# Designing a minibinder against an FdxN element excision controlling factor protein

The target was the FdxN element excision controlling factor protein from Bacteroidota.

Target sequence: MSEKRERYRQILLDLLQQWAAYTPVNLSEAEGQIIADLQRDHFQLVRLGWQGDAFVHNTVFHFDIKEDGKIWIQANWTDTDIAADLVSRGVEKNDIVLGFQPPRYRPYTGYATA

Starting binder sequence: QIYDPKEAQLFNQIRELVKNNPEELVDPLVEQIKSEEIPLEVVRKIRERLVEVLEKEGKEKLKERAKKIFDKIIKKLQ

Here is the predicted structure of the unmutated complex.
């Protein structure tokens, strides 16, 4: 495992832990769970639980680190610019792929296409 | 936070594209919205939210660009 890959893994876990600890006002009774496959580098944050009489079970983020060491943002269910946040934490812009973008749109994002 | 997957993906898709002034992507975005059967009211909701976010971040040029892009998209959906 490269030093860069280990650093990116730690950045993702730190980011997810910060978000898991944050409790939105409209979801105060739902918990954040980090679900990670560390052997395959799949990382999710999920929000779940009862909020009054409504059951919440939503993906918040889904990240993969692929074999080439790039971080794929597969899901962002927030209005936060999470790719920019990763850059601010030290991820190289060319190491980020917006997986939620169709491939033909990725050249226009300023991030890596694959 | 956005809780609907189609809304969240479209919101984030357009926010990233607005950064690079994607006039050539207006027609492909309209085709995508039609093929995914996204209602016009949802597109208007996403416009209002993105404008609000960009305003709060002080990104006035991107905010105005987003308005122009959405106005073109909405016009073609009507």

Every structure described here, and every gain, loss or lack of change, was estimated by computation rather than measured.

## The binder's first helix

The first mutant changed binder Asn12 to Tyr and Gln13 to Phe. Asn12 had hydrogen-bonded to target Asn76 and Thr78 and rested on Phe100, while Gln13 had touched target Gln101 and Tyr105. The pair was computed to be unfavorable. Tyr12 found new hydrogen bonds along target residues 80 to 83 but gave up the one to Thr78, and binder Ala8, Arg15 and Glu16 lost contacts. The rings may have crowded the helix, though neither could be blamed alone.

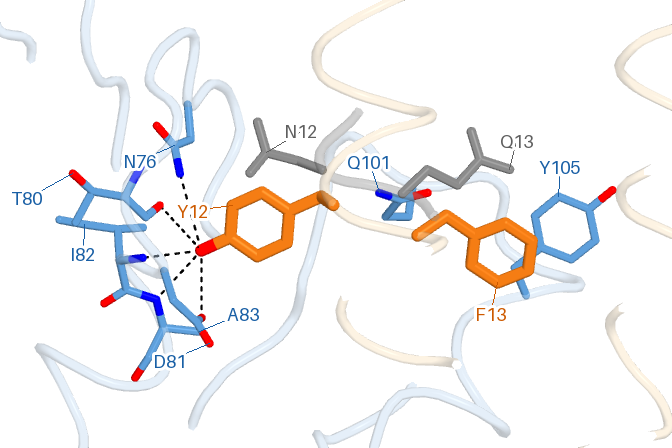
Asn12 to Tyr and Gln13 to Phe, with old side chains in gray, new ones in orange, and target residues including Asn76, Asp81 and Tyr105 in blue. Here and below, any dashes link polar atoms that lie close in one sampled model; a bond that most other predictions lack is treated as absent in the text.

Binder Arg15, which hydrogen-bonded to the backbone of target Asp79 and Thr80, was next changed to Leu. The modelled interaction got weaker. Leu15 only rested against target Asp81. Its side chain cannot donate hydrogen bonds, which probably accounted for the loss.

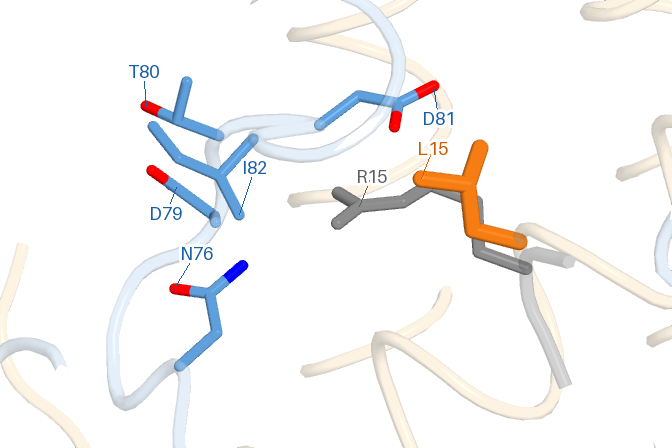
Arg15 to Leu, beside target Asp79, Thr80 and Asp81.

Changing binder Gln13 to Gly removed the side chain that lay against target Gln101 and Tyr105. This was predicted to be harmless, and the starting design remained the current lead. Gly13 kept the backbone hydrogen bond to target Gln101, suggesting that the side chain had added little.

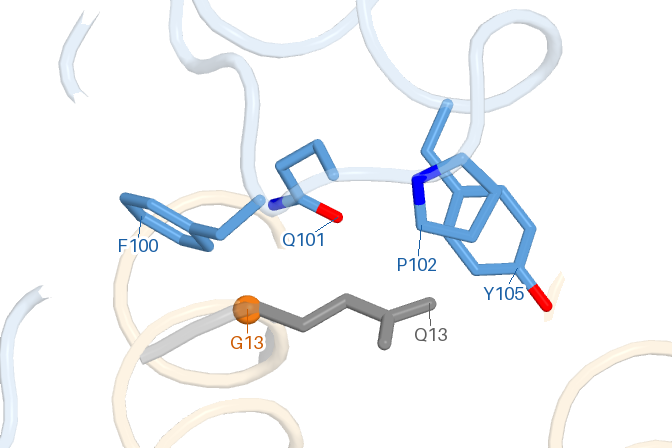
Gln13 to Gly, near target Phe100, Gln101 and Tyr105.

## The target's aromatic residues and neighboring loops

Binder Gln9 to Leu was combined with Leu25 to Met. Gln9 had lain against target Phe100, and Leu25, in the second helix, against target Tyr105 and Tyr108. The mutant was predicted to stabilize the complex and became the current lead. Both positions kept their partners. Nonpolar leucine may have suited the phenyl ring better than an amide, and flexible methionine may have fitted the tyrosines more closely, but their contributions were not separated.

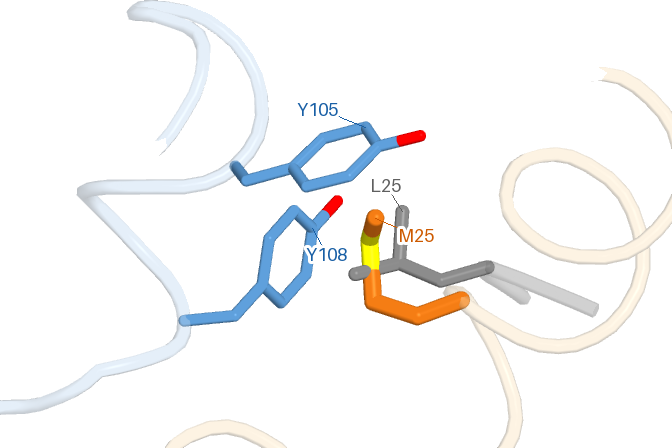
Leu25 to Met, with target Tyr105 and Tyr108.

In the binder's N-terminal loop, Tyr3 was changed to Met. In the current lead, Tyr3 had made a backbone-to-backbone hydrogen bond with target Trp77, touched Thr78 and Asp79, and hydrogen-bonded to Asp79. By the model, this mutant was more likely to bind, and it was carried forward. Met3 kept all but the hydrogen bond to target Asp79, whose backbone now paired with that of binder Gln1. A slimmer side chain may have let the two loops lie together more easily.

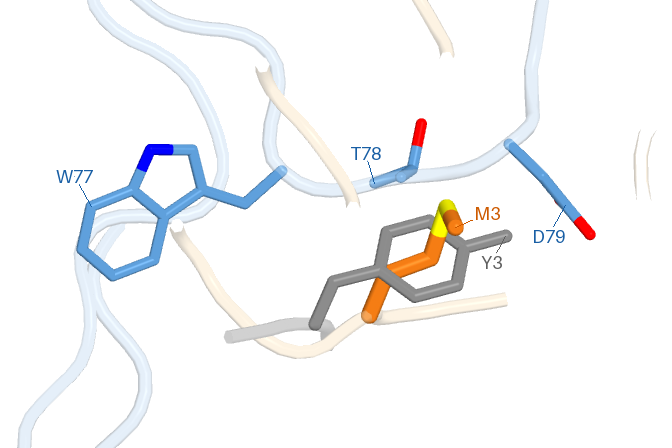
Tyr3 to Met, along target Trp77, Thr78 and Asp79.

The next mutant changed binder Leu9 to Ile and Asn20 to Gln. Leu9 had touched target Phe100, and Asn20 had hydrogen-bonded to the backbone of target Thr109. The computed effect was neutral, and neither substitution was kept. Ile9 left target Phe100 and only grazed Trp77, while Gln20 traded the hydrogen bond for packing along target Tyr108, Thr109 and Gly110. With binder Ile2 and Pro22 also picking up contacts, gains and losses may have cancelled.

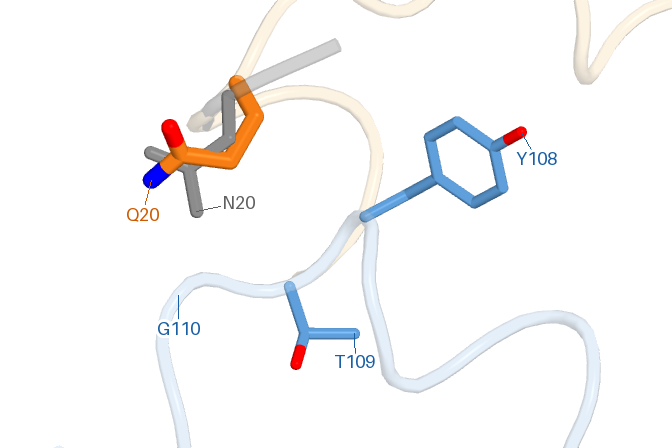
Asn20 to Gln, beside target Tyr108, Thr109 and Gly110.

Binder Asn12 to Gln lengthened the side chain that hydrogen-bonded to the backbone of target Asn76 and Thr78. The substitution was predicted to be harmful. Gln12 bonded to the backbone of target Thr78 and Thr80 and merely touched Asn76. Since both residues carry an amide, the site seemed to prefer asparagine's shorter reach.

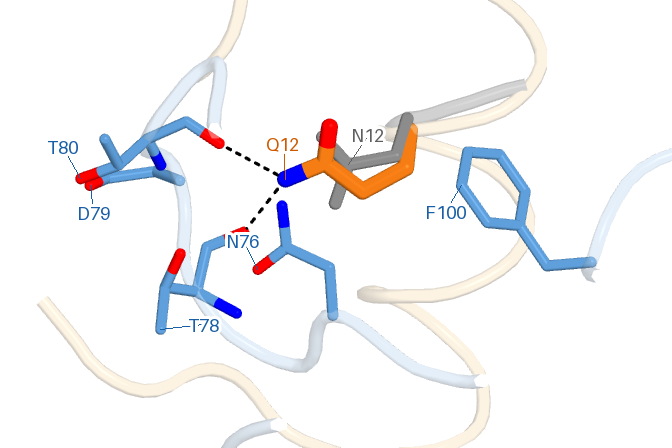
Asn12 to Gln, among target Asn76, Thr78, Thr80 and Phe100.

Binder Lys19 to Arg came with Asn20 to Leu. Lys19 had formed a salt bridge with target Asp81, and Asn20 had bonded to the backbone of target Thr109. Together the substitutions were predicted to destabilize the complex. Arg19 preserved the salt bridge, whereas Leu20 could only lean on target Thr109. The missing hydrogen bond was an incomplete explanation, because the neutral Gln20 mutant had lacked it too.

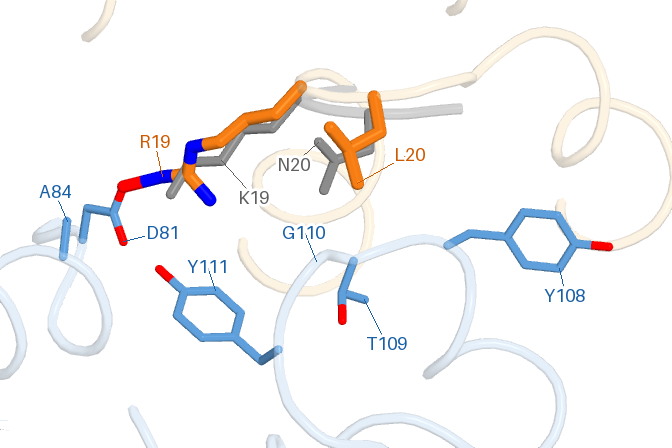
Lys19 to Arg and Asn20 to Leu, near target Asp81, Tyr108 and Thr109.

Binder Asn21, which touched target Tyr108 from the loop after the first helix, was changed to Gln. The model made this mutant less likely to bind. Gln21 had no consistent contact with the target, perhaps because the longer side chain sat poorly in this turn.

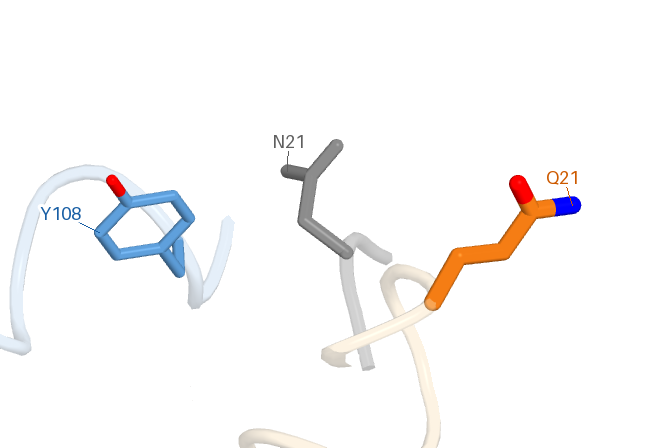
Asn21 to Gln, with target Tyr108.

Another mutant changed binder Phe11 to His and Asn12 to Glu. Phe11 had rested on target Asp79, and Asn12 had bonded to the target backbone at Asn76 and Thr78. The result was computed to be strongly unfavorable. The binder could no longer be placed reliably, so there were no new contacts to interpret. Charged glutamate cannot donate hydrogen bonds as asparagine does and might have been repelled by target Asp79 and Asp81, although His11 could also have contributed.

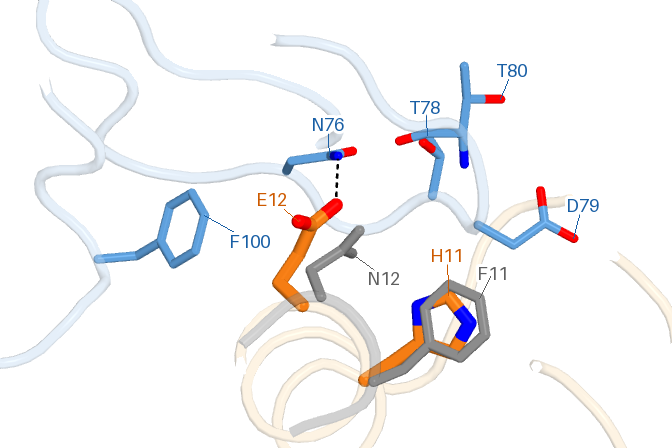
Phe11 to His and Asn12 to Glu, with target Asn76, Thr78 and Asp79.

## Around target Tyr105, Tyr108 and Asp79

Binder Leu17 to Met was paired with Gln32 to Ile. Leu17 had contacted target Tyr105 and Tyr108, and Gln32 had touched and hydrogen-bonded to Tyr105. The modelled interaction weakened. Met17 only brushed target Gln101, and Ile32 found no lasting partner. Both positions had let go of the tyrosines, so either could have been responsible.

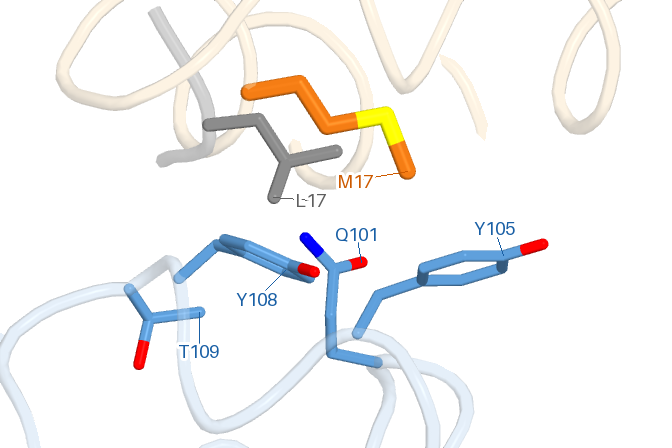
Leu17 to Met, near target Gln101, Tyr105 and Tyr108.

Binder Leu17 to Phe was then combined with Pro22 to Ala. Leu17 had lain against the same target tyrosines, while Pro22 had made no regular contact. This pair was computed to be favorable and gave the new current lead. Phe17 retained both tyrosines, Ala22 reached target Tyr108, and binder Gln13 rearranged its hydrogen bonding. A broader aromatic surface, a loop freed from proline's constraint, or both may have helped.

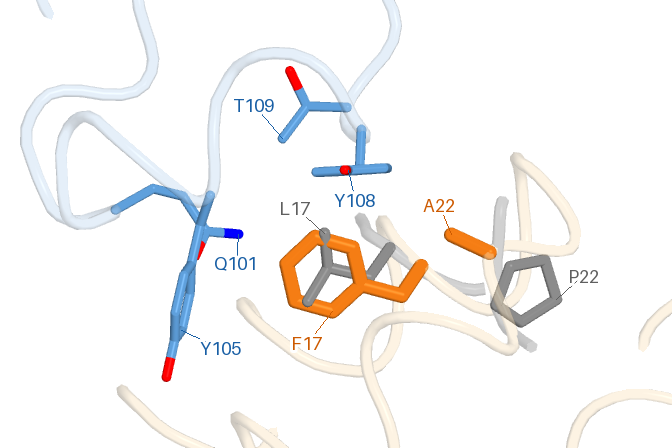
Leu17 to Phe and Pro22 to Ala, near target Tyr105 and Tyr108.

Binder Gln1, whose backbone hydrogen-bonded to target Asp79, was changed to Arg. Predicted binding was essentially unchanged, so the current lead stood. Arg1 made the same backbone bonds and no salt bridge, suggesting that the main chain did the work here.

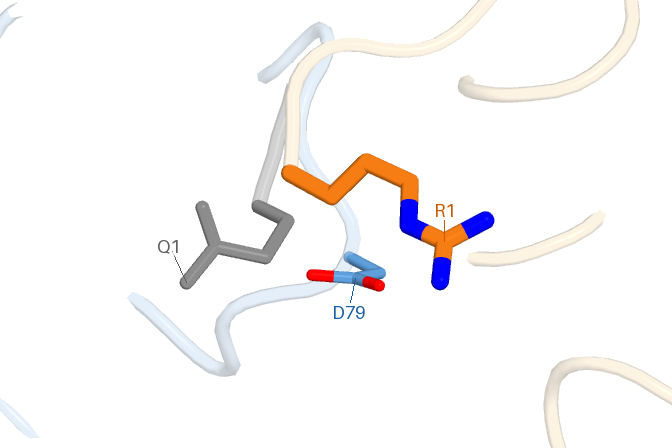
Gln1 to Arg, with target Asp79.

Binder Glu24 to Asp shortened a side chain that leaned on target Tyr108. It was predicted to be harmless but was not adopted. Asp24 scarcely reached the ring, so that contact had probably mattered little.

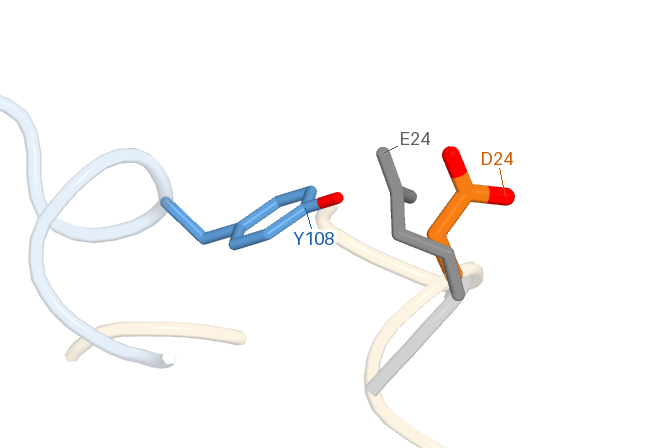
Glu24 to Asp, with target Tyr108.

Binder Leu9 to Ile returned alongside Phe17 to Tyr. Leu9 had rested on target Phe100, and Phe17 on target Tyr105 and Tyr108. This mutant was less likely to bind, by the model. Ile9 made only marginal contact with target Phe100. Tyr17 hydrogen-bonded to target Gln101 but left Tyr105, which also lost its bond to binder Gln32. Ile9 had been tolerated in an earlier pair, which pointed to the added hydroxyl without proving it responsible.

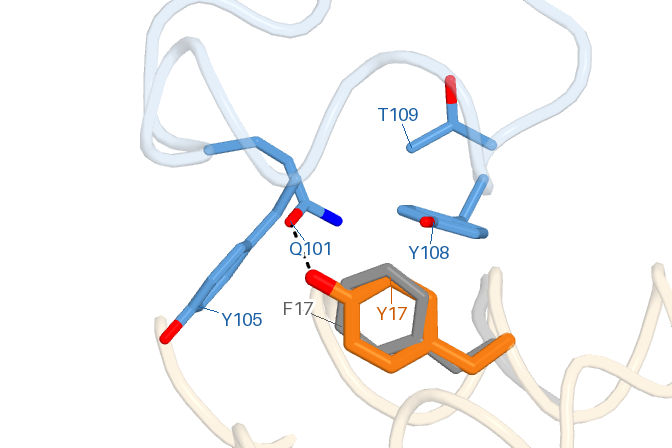
Phe17 to Tyr, among target Gln101, Tyr105 and Tyr108.

Binder Phe11 to Trp and Val53 to Tyr enlarged two residues that touched target Asp79, from the first and third helices respectively. The combination was predicted to be harmful. Trp11 added a hydrogen bond to the backbone of target Asp79, but Tyr53 held no stable contact. Binder Arg15 exchanged its bond to the backbone of target Thr80 for a salt bridge with Asp81. The extra bulk may have disturbed the fit around this loop.

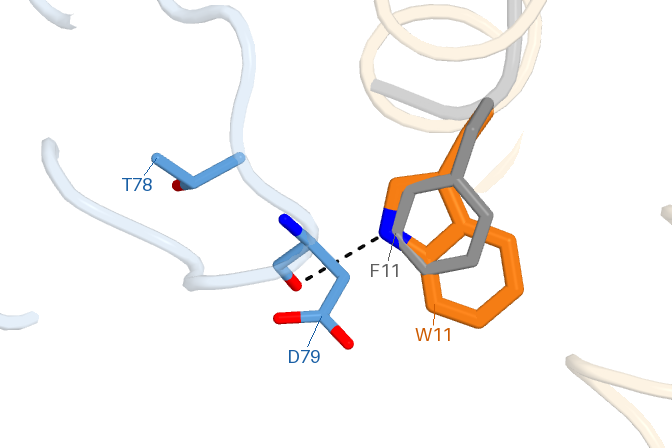
Phe11 to Trp, beside target Thr78 and Asp79.

Binder Phe11 to Leu was tried with Leu29 to Tyr. Phe11 had lain against target Asp79, while Leu29 had just grazed target Tyr105. These substitutions were predicted to destabilize the complex. Leu11 kept its partner, and Tyr29 hydrogen-bonded to target Gln101 and pressed against Tyr105. However, binder Pro28 and Gln32 lost their hydrogen bonds to that tyrosine. The new ring may have displaced better interactions, though the smaller residue at position 11 could also have carried a cost.

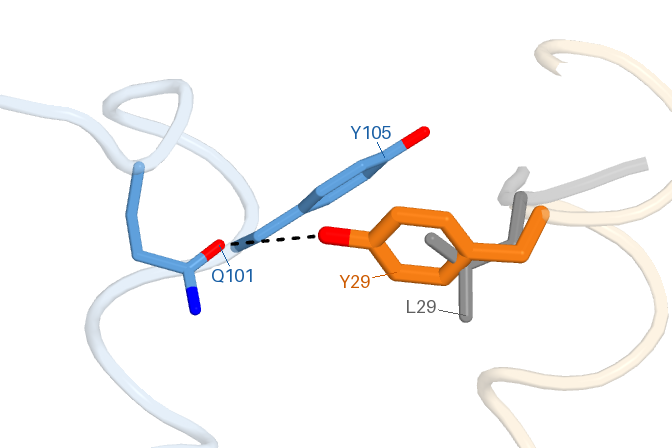
Leu29 to Tyr, with target Gln101 and Tyr105.

## The whole interface

The best design carried Tyr3 to Met, Gln9 to Leu, Leu17 to Phe, Pro22 to Ala and Leu25 to Met. Its interface was predicted with confidence, and by the model it was far more likely to bind than the starting design.

Final binder sequence: QIMDPKEALLFNQIREFVKNNAEEMVDPLVEQIKSEEIPLEVVRKIRERLVEVLEKEGKEKLKERAKKIFDKIIKKLQ

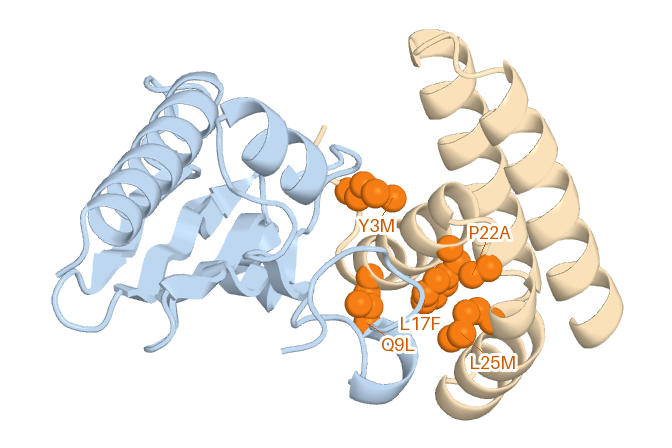
The final complex, with the target in pale blue, the binder in pale orange and the side chains that differ from the start as orange spheres.

Along the target loop from Asn76 to Asp81, the predictions favored well-placed hydrogen-bond donors. Single substitutions supported a short amide at binder position 12 and arginine at 15, both reaching the target backbone. Binder positions 1 and 3 added main-chain pairing, with methionine preferred over tyrosine at 3. The best design also retained binder Phe11 and Val53 against target Asp79, and salt bridges from binder Lys19 and Arg49 to target Asp81 and Asp79, though none of these was tested alone.

Over the target's aromatic residues, the predictions favored mostly nonpolar packing: binder Leu9 on target Phe100, binder Phe17 and Met25 on target Tyr105 and Tyr108, and binder Ala22 on target Tyr108. These preferences came from paired substitutions. Nearby, asparagine was preferred to glutamine at binder position 21, and every mutant that lost the hydrogen bond from binder Gln32 to target Tyr105 was computed to be unfavorable.

The predictions argued against longer side chains at binder position 12, leucine at 15, and new rings that gained hydrogen bonds at the expense of their neighbors' contacts. They left room for variation in binder Gln1 to Arg, Gln13 to Gly and Glu24 to Asp.